# A minibinder at a helical site on a bacterial decarboxylase

A lone phenylalanine, flanked in sequence by basic residues, marks one side of this site on bacterial 2-oxo-4-hydroxy-4-carboxy-5-ureidoimidazoline decarboxylase. Elsewhere the site includes a histidine-bearing loop, a helix near the N-terminus and the leucine-rich end of the chain. The binder is a helical protein of 77 residues. Every structure and every effect on binding described here comes from a computational prediction, and none has been measured.

Target sequence: MTIETLNGLDSSEAAAQFNLCCGATNWIKIMNQSRPFQNKKELFQKAESIWLSLSSEDWLEAFTHHPKIGNINSLRKKFQNTKSISKNEQSGVNNATESTLKNLAESNQLYEDKFGFIFIVCATGKSSDEMLALIKMRLNNNAKIEMQNAAKEQNKITQLRLKTLLL

Starting binder sequence: QEYPSMTEEEREEALDLLDEMEEIVDEAEENGFTEELRRRFVDKAERHRRLVARHPDYEFADVGFDFKTRFLEAEEQ

Backbone model:
């Protein structure tokens, strides 16, 4: 949608669109109150500044709204869509070994046990091996530092999702 | 606020839109970006976005964000 379309949505519809980008209730509210945006640059700048000004409780709320990443074949199988699994099943995991996927699952569980929230990373452009290296390094951080790291990664995700909203 | 769960018809529509988005992004990555592919993709992506916004099942939205992100990357090349 355009900036003009986003500015013109009623309050409940705009809140639904912002919720797709970030699940923090206070972020959604303040973004909605910040309409109208003059341009894309202002939208992205406000999205970041509002997010970074929130409390750790607001950040944790957004982190709970990250489901584990699925793929279209998992959705088709779950809902028995008979349009056949016609796409390459390996496209979502092409560069990952079974050993790397097992280590990621173990590291994600250790991370959540230590910090009380799931591992947040903007995965765009990262291999499974790179993600494994990142989570192993971040496992060693103290909890306050790691909360800040997770919030910064959530901001990258929110920025990307806003970009996709404007398609 | 709480939104109703997707009906079976809505889930089928969401999956069909995801299939179409995947086909278009695969073509753009393989054969290059065109304005025709962009128009088709934006139509499907907008319909999918409107559907999942009424039903905040993040599983459907997350798969859709993957295809939209890949399309944006293909457009930049």
């Amino acid at each position: 949608m355009t900036i003009e379309t986003l500015n013109g949505l009623d309050s409940s519809e705009a809140a639904a669109q912002f919720n797709l980008c970030c699940g923090a209730t206070n972020w959604i509210k303040i973004m909605n109150q910040s309409r109208p945006f003059q341009n894309k640059k202002e939208l992205f700048q406000k999205a970041e500044s509002i997010w970074l000004s929130l409390s750790s409780e607001d950040w944790l709320e957004a982190f709970t709204h990250h489901p584990k990443i699925g793929n279209i074949n998992s959705l088709r199988k779950k809902f028995q869509n008979t349009k056949s699994i016609s796409k390459n099943e390996q496209s979502g995991v092409n560069n990952a070994t079974e050993s790397t996927l097992k280590n990621l699952a173990e590291s994600n569980q250790l991370y959540e046990d230590k910090f009380g929230f799931i591992f947040i990373v903007c995965a765009t452009g990262k291999s499974s091996d790179e993600m494994l290296a990142l989570i192993k390094m971040r496992l060693n951080n103290n909890a306050k530092i790691e909360m800040q790291n997770a919030a910064k990664e959530q901001n990258k995700i929110t920025q990307l999702r806003l970009k996709t909203l404007l398609l | 606020q709480e939104y109703p769960s997707m009906t079976e018809e809505e889930r089928e529509e969401a999956l069909d839109l995801l299939d179409e988005m995947e086909e278009i992004v695969d073509e753009a990555e393989e054969n290059g970006f065109t304005e025709e592919l962009r128009r088709r993709f934006v139509d499907k992506a907008e319909r999918h976005r409107r559907l999942v916004a009424r039903h905040p099942d993040y599983e459907f939205a997350d798969v859709g964000f993957d295809f939209k992100t890949r399309f944006l990357e293909a457009e930049e090349q």

The phenylalanine is the target's F79. At the outset, the binder's first helix lies beside it, the second reaches the target's Q17 and L165, and the third runs from the target's H65 and L75 to its C-terminal L167. Each variant is made from the working design, the best so far, and compared with it. Substitutions always refer to the binder.

## The binder's third helix

F67I replaces a third-helix phenylalanine that rests against the target's I72. For binding to the target, the prediction is favorable, and F67I enters the working design. The isoleucine makes no lasting contact with the target, so direct contacts do not explain the gain. The smaller side chain may let the helix settle differently.

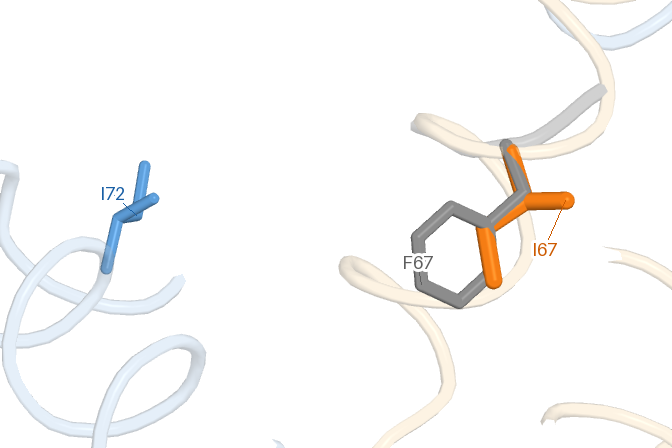
F67I beside the target's I72, with the old side chain in gray, the new one in orange and target residues in blue. Dashes in these pictures mark polar contacts in a single prediction; the description keeps to bonds found in a majority of the models.

L72Y changes a leucine farther along this helix that nestles against the target's K163, T164 and L167. The model points to a large loss in affinity, and the leucine stays. Tyrosine keeps K163 and L167 but gives up T164, while the binder's R49 loses the target's M1 and its K68 loses the target's L167. In this binding arrangement, the ring seems to fit less well than leucine.

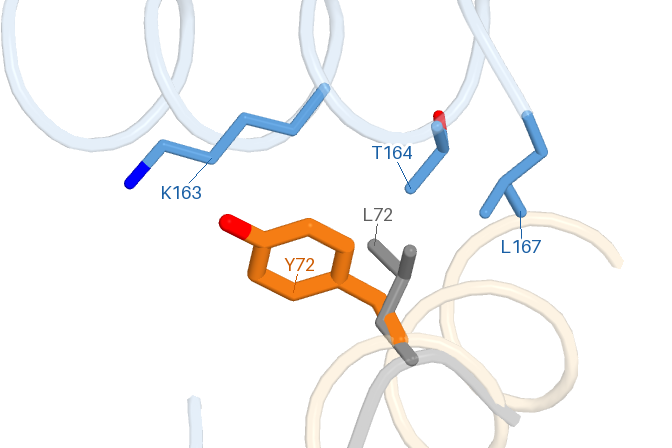
L72Y with the target's K163, T164 and L167.

## The first helix and the target's F79

L15Q puts an amide in place of a first-helix leucine that, in the working design, touches the target's F79 and T82. The computed verdict is that the change is inconsequential, and it is not kept. Glutamine holds no regular contact, and the binder moves somewhat. Its L18 leaves the target's F79, and its E22 and E59 lose salt bridges to the target's K83 and K78. These contacts appear dispensable here.

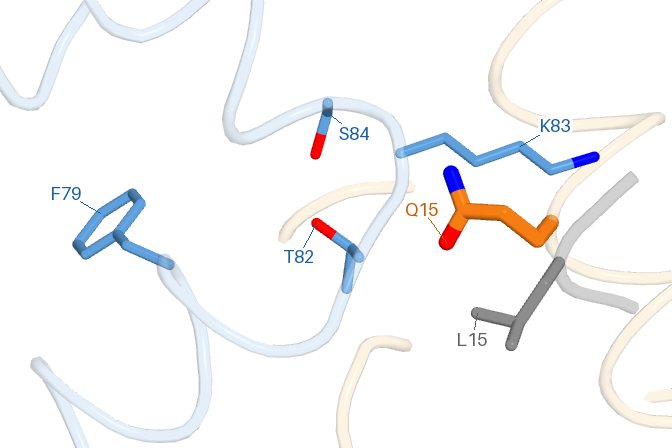
L15Q near the target's F79, T82, K83 and S84.

E22N shortens and neutralizes a glutamate, two turns along, that pairs with the target's K83. As modelled, this variant probably binds about as strongly, so the working design stands. Asparagine has no persistent partner, but the binder's D16 takes up a salt bridge with that same lysine, which may compensate.

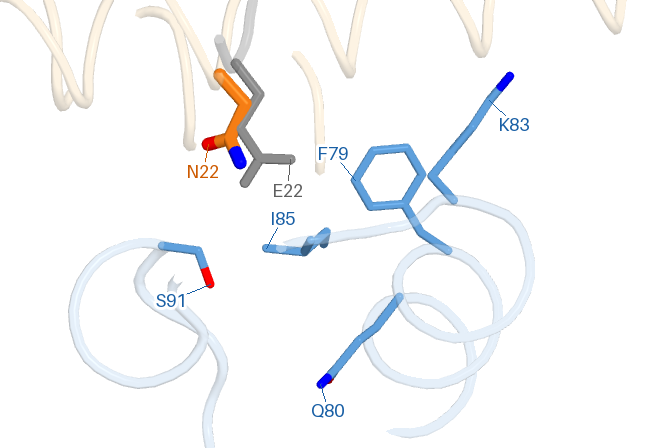
E22N with nearby target residues including F79, Q80 and K83.

## The face toward the target's L20 and L167

L72I swaps the leucine against the target's K163, T164 and L167 for its isomer. The substitution is predicted to be binding-neutral and is set aside. Isoleucine meets the same residues, suggesting that an aliphatic side chain of this size serves whichever way it branches.

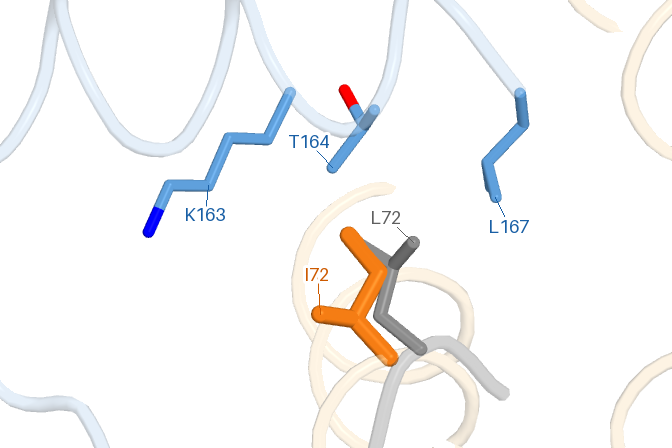
L72I against the target's K163, T164 and L167.

R49F+A53F+K68Q alters the second and third helices together. The binder's R49 hydrogen-bonds to the target's Q17 and lies along its M1, L20 and L165. The binder's A53 faces the target's A16 and L20, and its K68 meets the target's T164 and L167. One would expect this variant to bind far more weakly than the working design, and it is dropped. The model cannot place it reliably on the target. A lost hydrogen bond and crowding by two new rings are plausible causes, but no one substitution can be blamed.

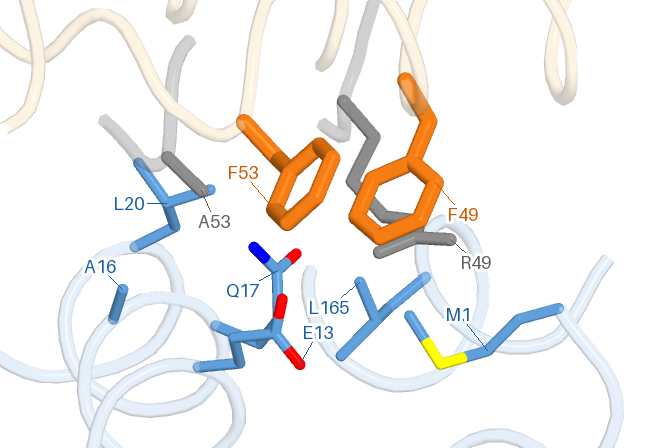
R49F and A53F among target residues including M1, A16, Q17, L20 and L165.

A61I enlarges a third-helix alanine that has no consistent contact with the target. The predicted effect on binding is favorable, and the working design now carries F67I+A61I. Isoleucine just grazes the target's L20. It may extend the nonpolar cover around that leucine, although so light a contact is only a partial explanation.

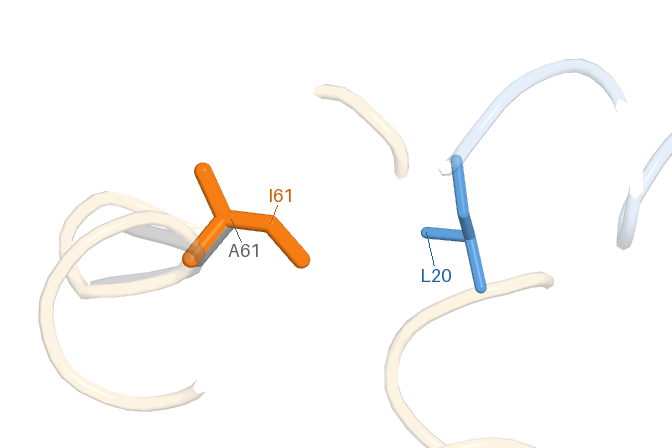
A61I beside the target's L20.

K68M removes the charge from the lysine lying against the target's T164 and L167. The model suggests no real difference in affinity, and lysine is retained. Methionine keeps both neighbors, while the binder's T69 gains the target's T124 and its R49 loses the target's M1. The lysine probably contributes through its hydrocarbon stem more than through its positive tip.

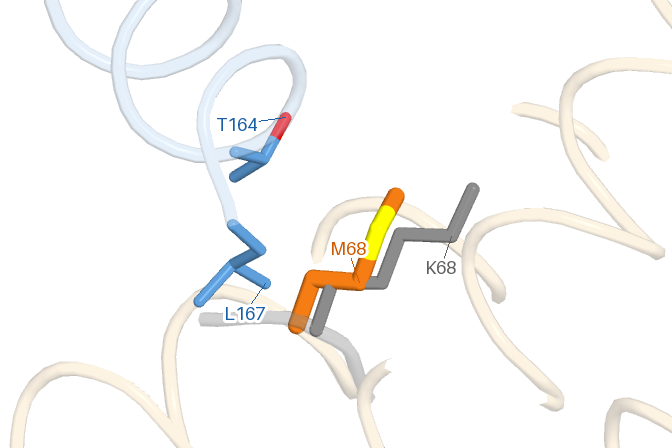
K68M with the target's T164 and L167.

## The target's basic stretch, R76 to K83

E22Q exchanges the first-helix glutamate, which leans on the target's K83 and forms a salt bridge with it, for the matching amide. The computed verdict is strongly detrimental, and the variant is discarded. No dependable bound arrangement emerges. Loss of charge alone cannot account for this, since asparagine was tolerated before A61I was added. The contacts leave the difference unexplained.

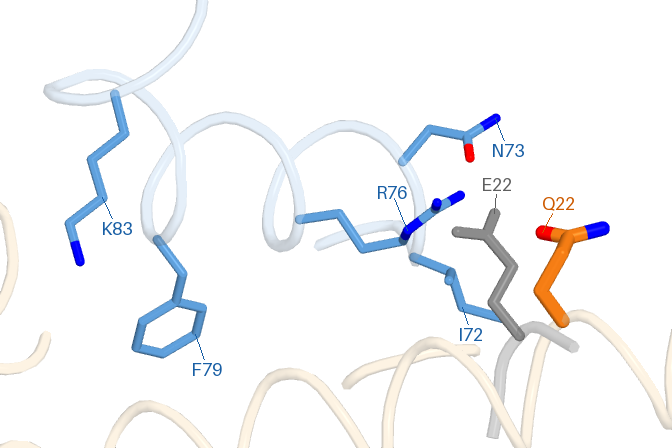
E22Q near target residues including R76, F79 and K83.

V63I adds a carbon to a third-helix valine seated against the target's R76 and F79. This variant is predicted to bind about as strongly, and valine remains. Isoleucine keeps those neighbors and also reaches the target's L75. There appears to be room for the extra carbon but little reward for it.

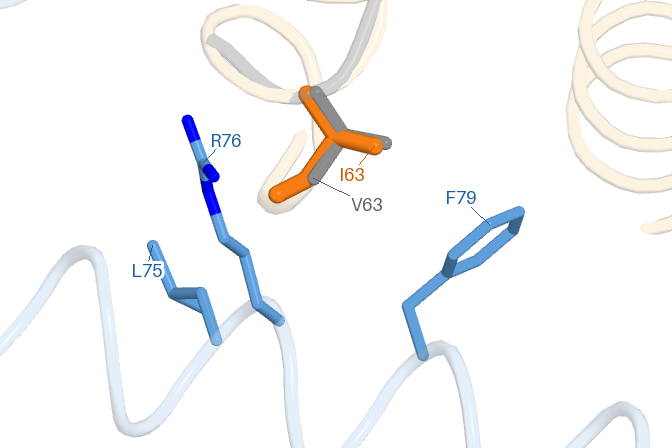
V63I with the target's L75, R76 and F79.

E59A+V63A+K68I changes the binder's third helix at the glutamate paired with the target's K78, the valine against its R76 and F79, and the lysine against its T164 and L167. The combination is a large predicted loss for binding and is not carried forward. Neither alanine holds on to the target, and isoleucine keeps only T164.

The binder slides, gaining contacts with the target's L20 and H65, while its L15 and L18 leave the target's F79 and its F41 leaves the target's L167. Thinner packing around the phenylalanine is a possible cause, though the substitutions cannot be judged separately.

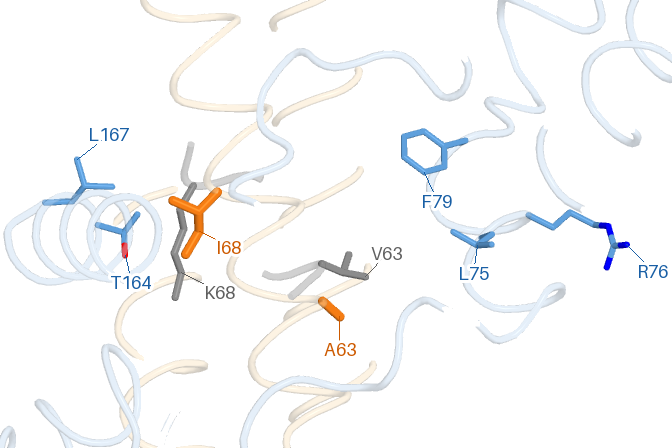
K68I and V63A with the target's L75, R76, F79, T164 and L167.

## Along the length of the third helix

K68P places proline where the binder's lysine meets the target's T164 and L167. Compared with the working design, the variant would be expected to bind much more weakly, and it is rejected. Its position on the target becomes uncertain. Proline lacks the backbone amide hydrogen needed in the middle of a helix, so it probably distorts this main contact segment in a way methionine does not.

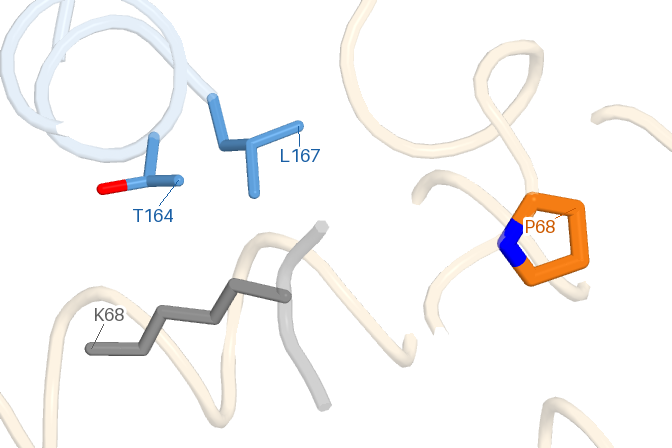
K68P, laid onto the earlier design's pose, beside the target's T164 and L167.

L72F substitutes a plain aromatic ring for the leucine against the target's K163, T164 and L167. The predicted effect on binding is very unfavorable, and the working design is unchanged. Phenylalanine keeps these neighbors and adds the target's L160. The binder's E46 gains a hydrogen bond to the backbone of the target's M1, which its R49 no longer touches, and its T69 reaches the target's T124. The contacts give no clear reason for the loss, but both rings tried so far do badly in this arrangement, and added contacts evidently need not mean a better fit.

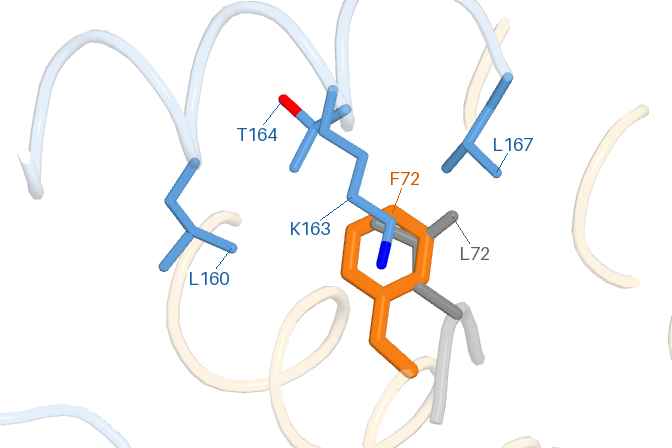
L72F among the target's L160, K163, T164 and L167.

Y58P+D62E+L72Y touches both ends of the helix. The binder's Y58 has no settled partner at this stage, its D62 lies against the target's P67 and pairs with R161, and its L72 still meets the target's K163, T164 and L167. The model indicates a probable gain in affinity, and all three substitutions join the working design.

Proline now sits against the target's H65, H66 and P67. The longer glutamate keeps P67 but switches its salt bridge to the target's R76, and tyrosine touches only L167. As the binder repositions, its D19 pairs with the target's K78, and its D19 and E22 meet the target's F79 while its L15 withdraws. The binder's F41 and V42 leave the target's L167.

Proline is readily accepted in a helix's first turn, and the new seating may accommodate a tyrosine that was costly on its own. The gain belongs to the combination.

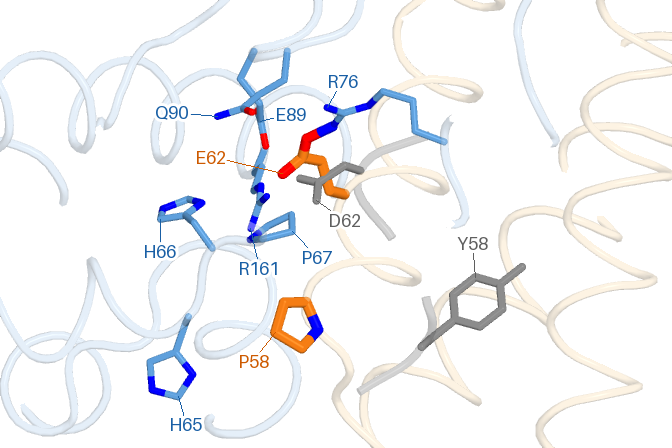
D62E and Y58P with target residues including H65, H66, P67, R76 and R161.

F60R replaces the binder's ring against the target's L75 with a charged side chain. The computed verdict is detrimental, and phenylalanine stays. Arginine finds no stable contact and the binder is displaced. Its E62 takes over the target's K78 from its D19, and its Y3 and L18 lose the target's A16 and F79. New contacts with the target's L160 and K163 do not make up the difference. A leucine within a basic stretch probably prefers a nonpolar partner to another positive charge.

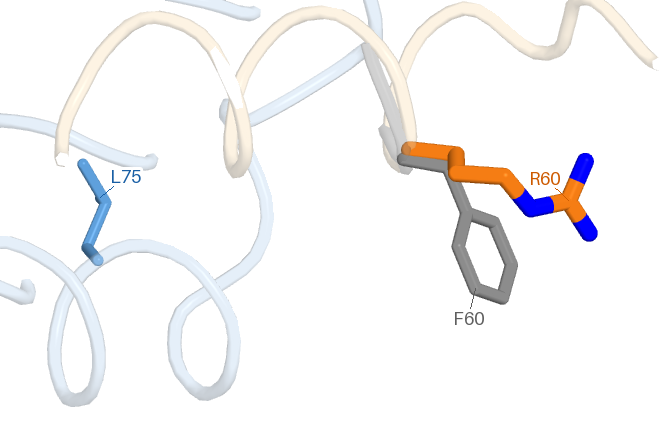
F60R beside the target's L75.

## The binder's rim and second helix

E29K reverses the charge of a first-helix glutamate that makes no sustained contact with the target. In the model, this variant binds far less strongly, and it is not adopted. Lysine also stays clear of the target, yet the binder moves. Its M6, R11 and L15 meet the target's F79 as its L18 leaves, and its D19 loses the target's K78. No direct contact explains this, though added positive charge may be unwelcome when approaching a basic surface.

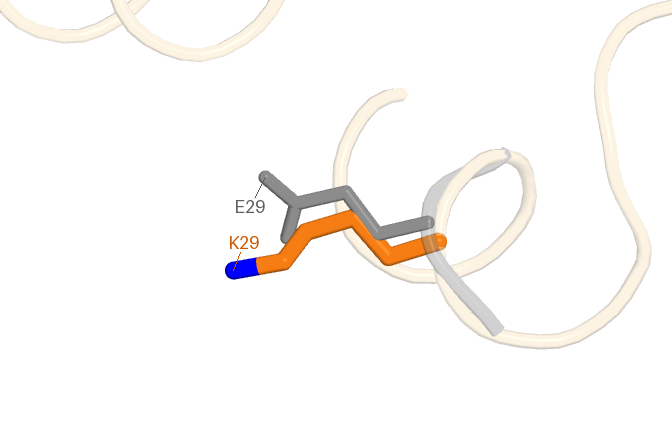
E29K, with the old binder laid onto the new pose and no target residue close enough to be drawn.

A53R+D66S+K68E changes the binder's alanine against the target's A16 and L20, a third-helix aspartate with no regular partner, and the lysine that now touches only the target's T164. Together they are a large loss for predicted binding, and none is kept. The model finds no convincing placement for the complex. Arginine may be too bulky for the alanine's niche, but the other changes of charge could matter as much.

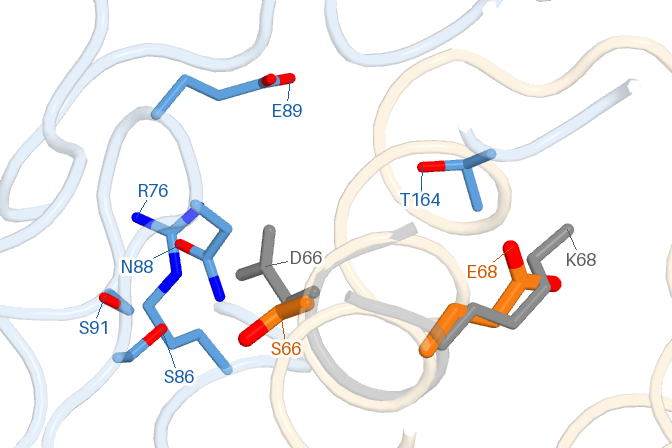
D66S and K68E, laid onto the earlier design's pose, with target residues including R76, E89 and T164.

A53M+P56Y+I61E alters the same alanine against the target's A16 and L20, a loop proline that brushes the target's N19, and the isoleucine against the target's L20. One would expect much weaker binding than from the working design, so this variant is left behind. The binder docks in a different orientation. Methionine meets the target's Q17, tyrosine takes over A16 and L20, and glutamate remains beside L20. Extra bulk and a charge on this nonpolar patch may together disfavor the earlier fit.

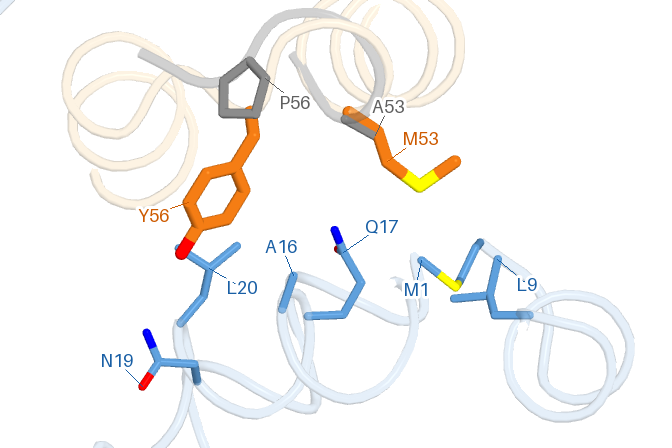
A53M and P56Y, with the old binder laid onto the new pose, near target residues including A16, Q17, N19 and L20.

## What the target asks of a binder

The best design carries Y58P+A61I+D62E+F67I+L72Y. It is predicted to bind far better than the starting design, and its interface is modelled with confidence.

Final binder sequence: QEYPSMTEEEREEALDLLDEMEEIVDEAEENGFTEELRRRFVDKAERHRRLVARHPDPEFIEVGFDIKTRFYEAEEQ

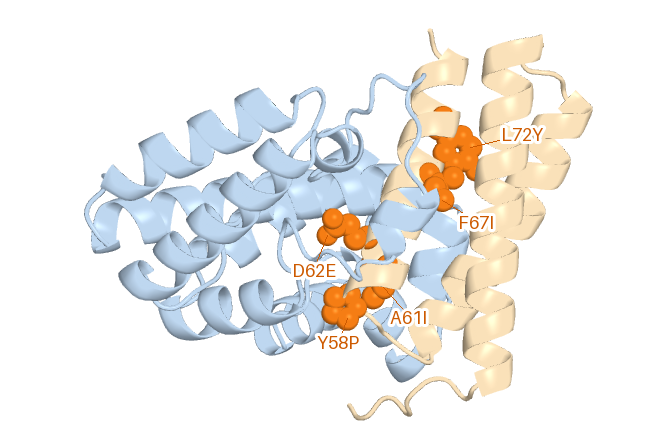
The whole final complex, with the target in pale blue, the binder in pale orange and side chains that differ from the start as orange spheres.

The predictions favor nonpolar cover on two patches. The target's L20 is surrounded by the binder's V52, A53, I61 and F65, with the binder's R49 alongside, hydrogen-bonded to the target's Q17. Isoleucine is preferred to alanine at binder position 61. A small residue looks safest at 53, although larger ones were tried only in combinations. The target's L75 and F79 are met by binder residues including L18, F60 and V63. Phenylalanine is preferred to arginine at 60, and valine or isoleucine serves at 63.

Between these patches, the favored design sets its P58 against the target's histidine loop. Its acidic D19 and E62 answer the target's K78 and R76. Toward the target's T164 and L167, binder position 68 accepts a long, flexible side chain, charged or not. Position 72 accepts leucine or isoleucine in the earlier arrangement, and tyrosine succeeds only in company with Y58P+D62E. Position 67 does better with isoleucine than phenylalanine, even without a lasting contact.

The predictions argue against proline in the middle of the binder's third helix, added positive charge at 29 or 60, glutamine at 22, and a ring introduced alone at 72.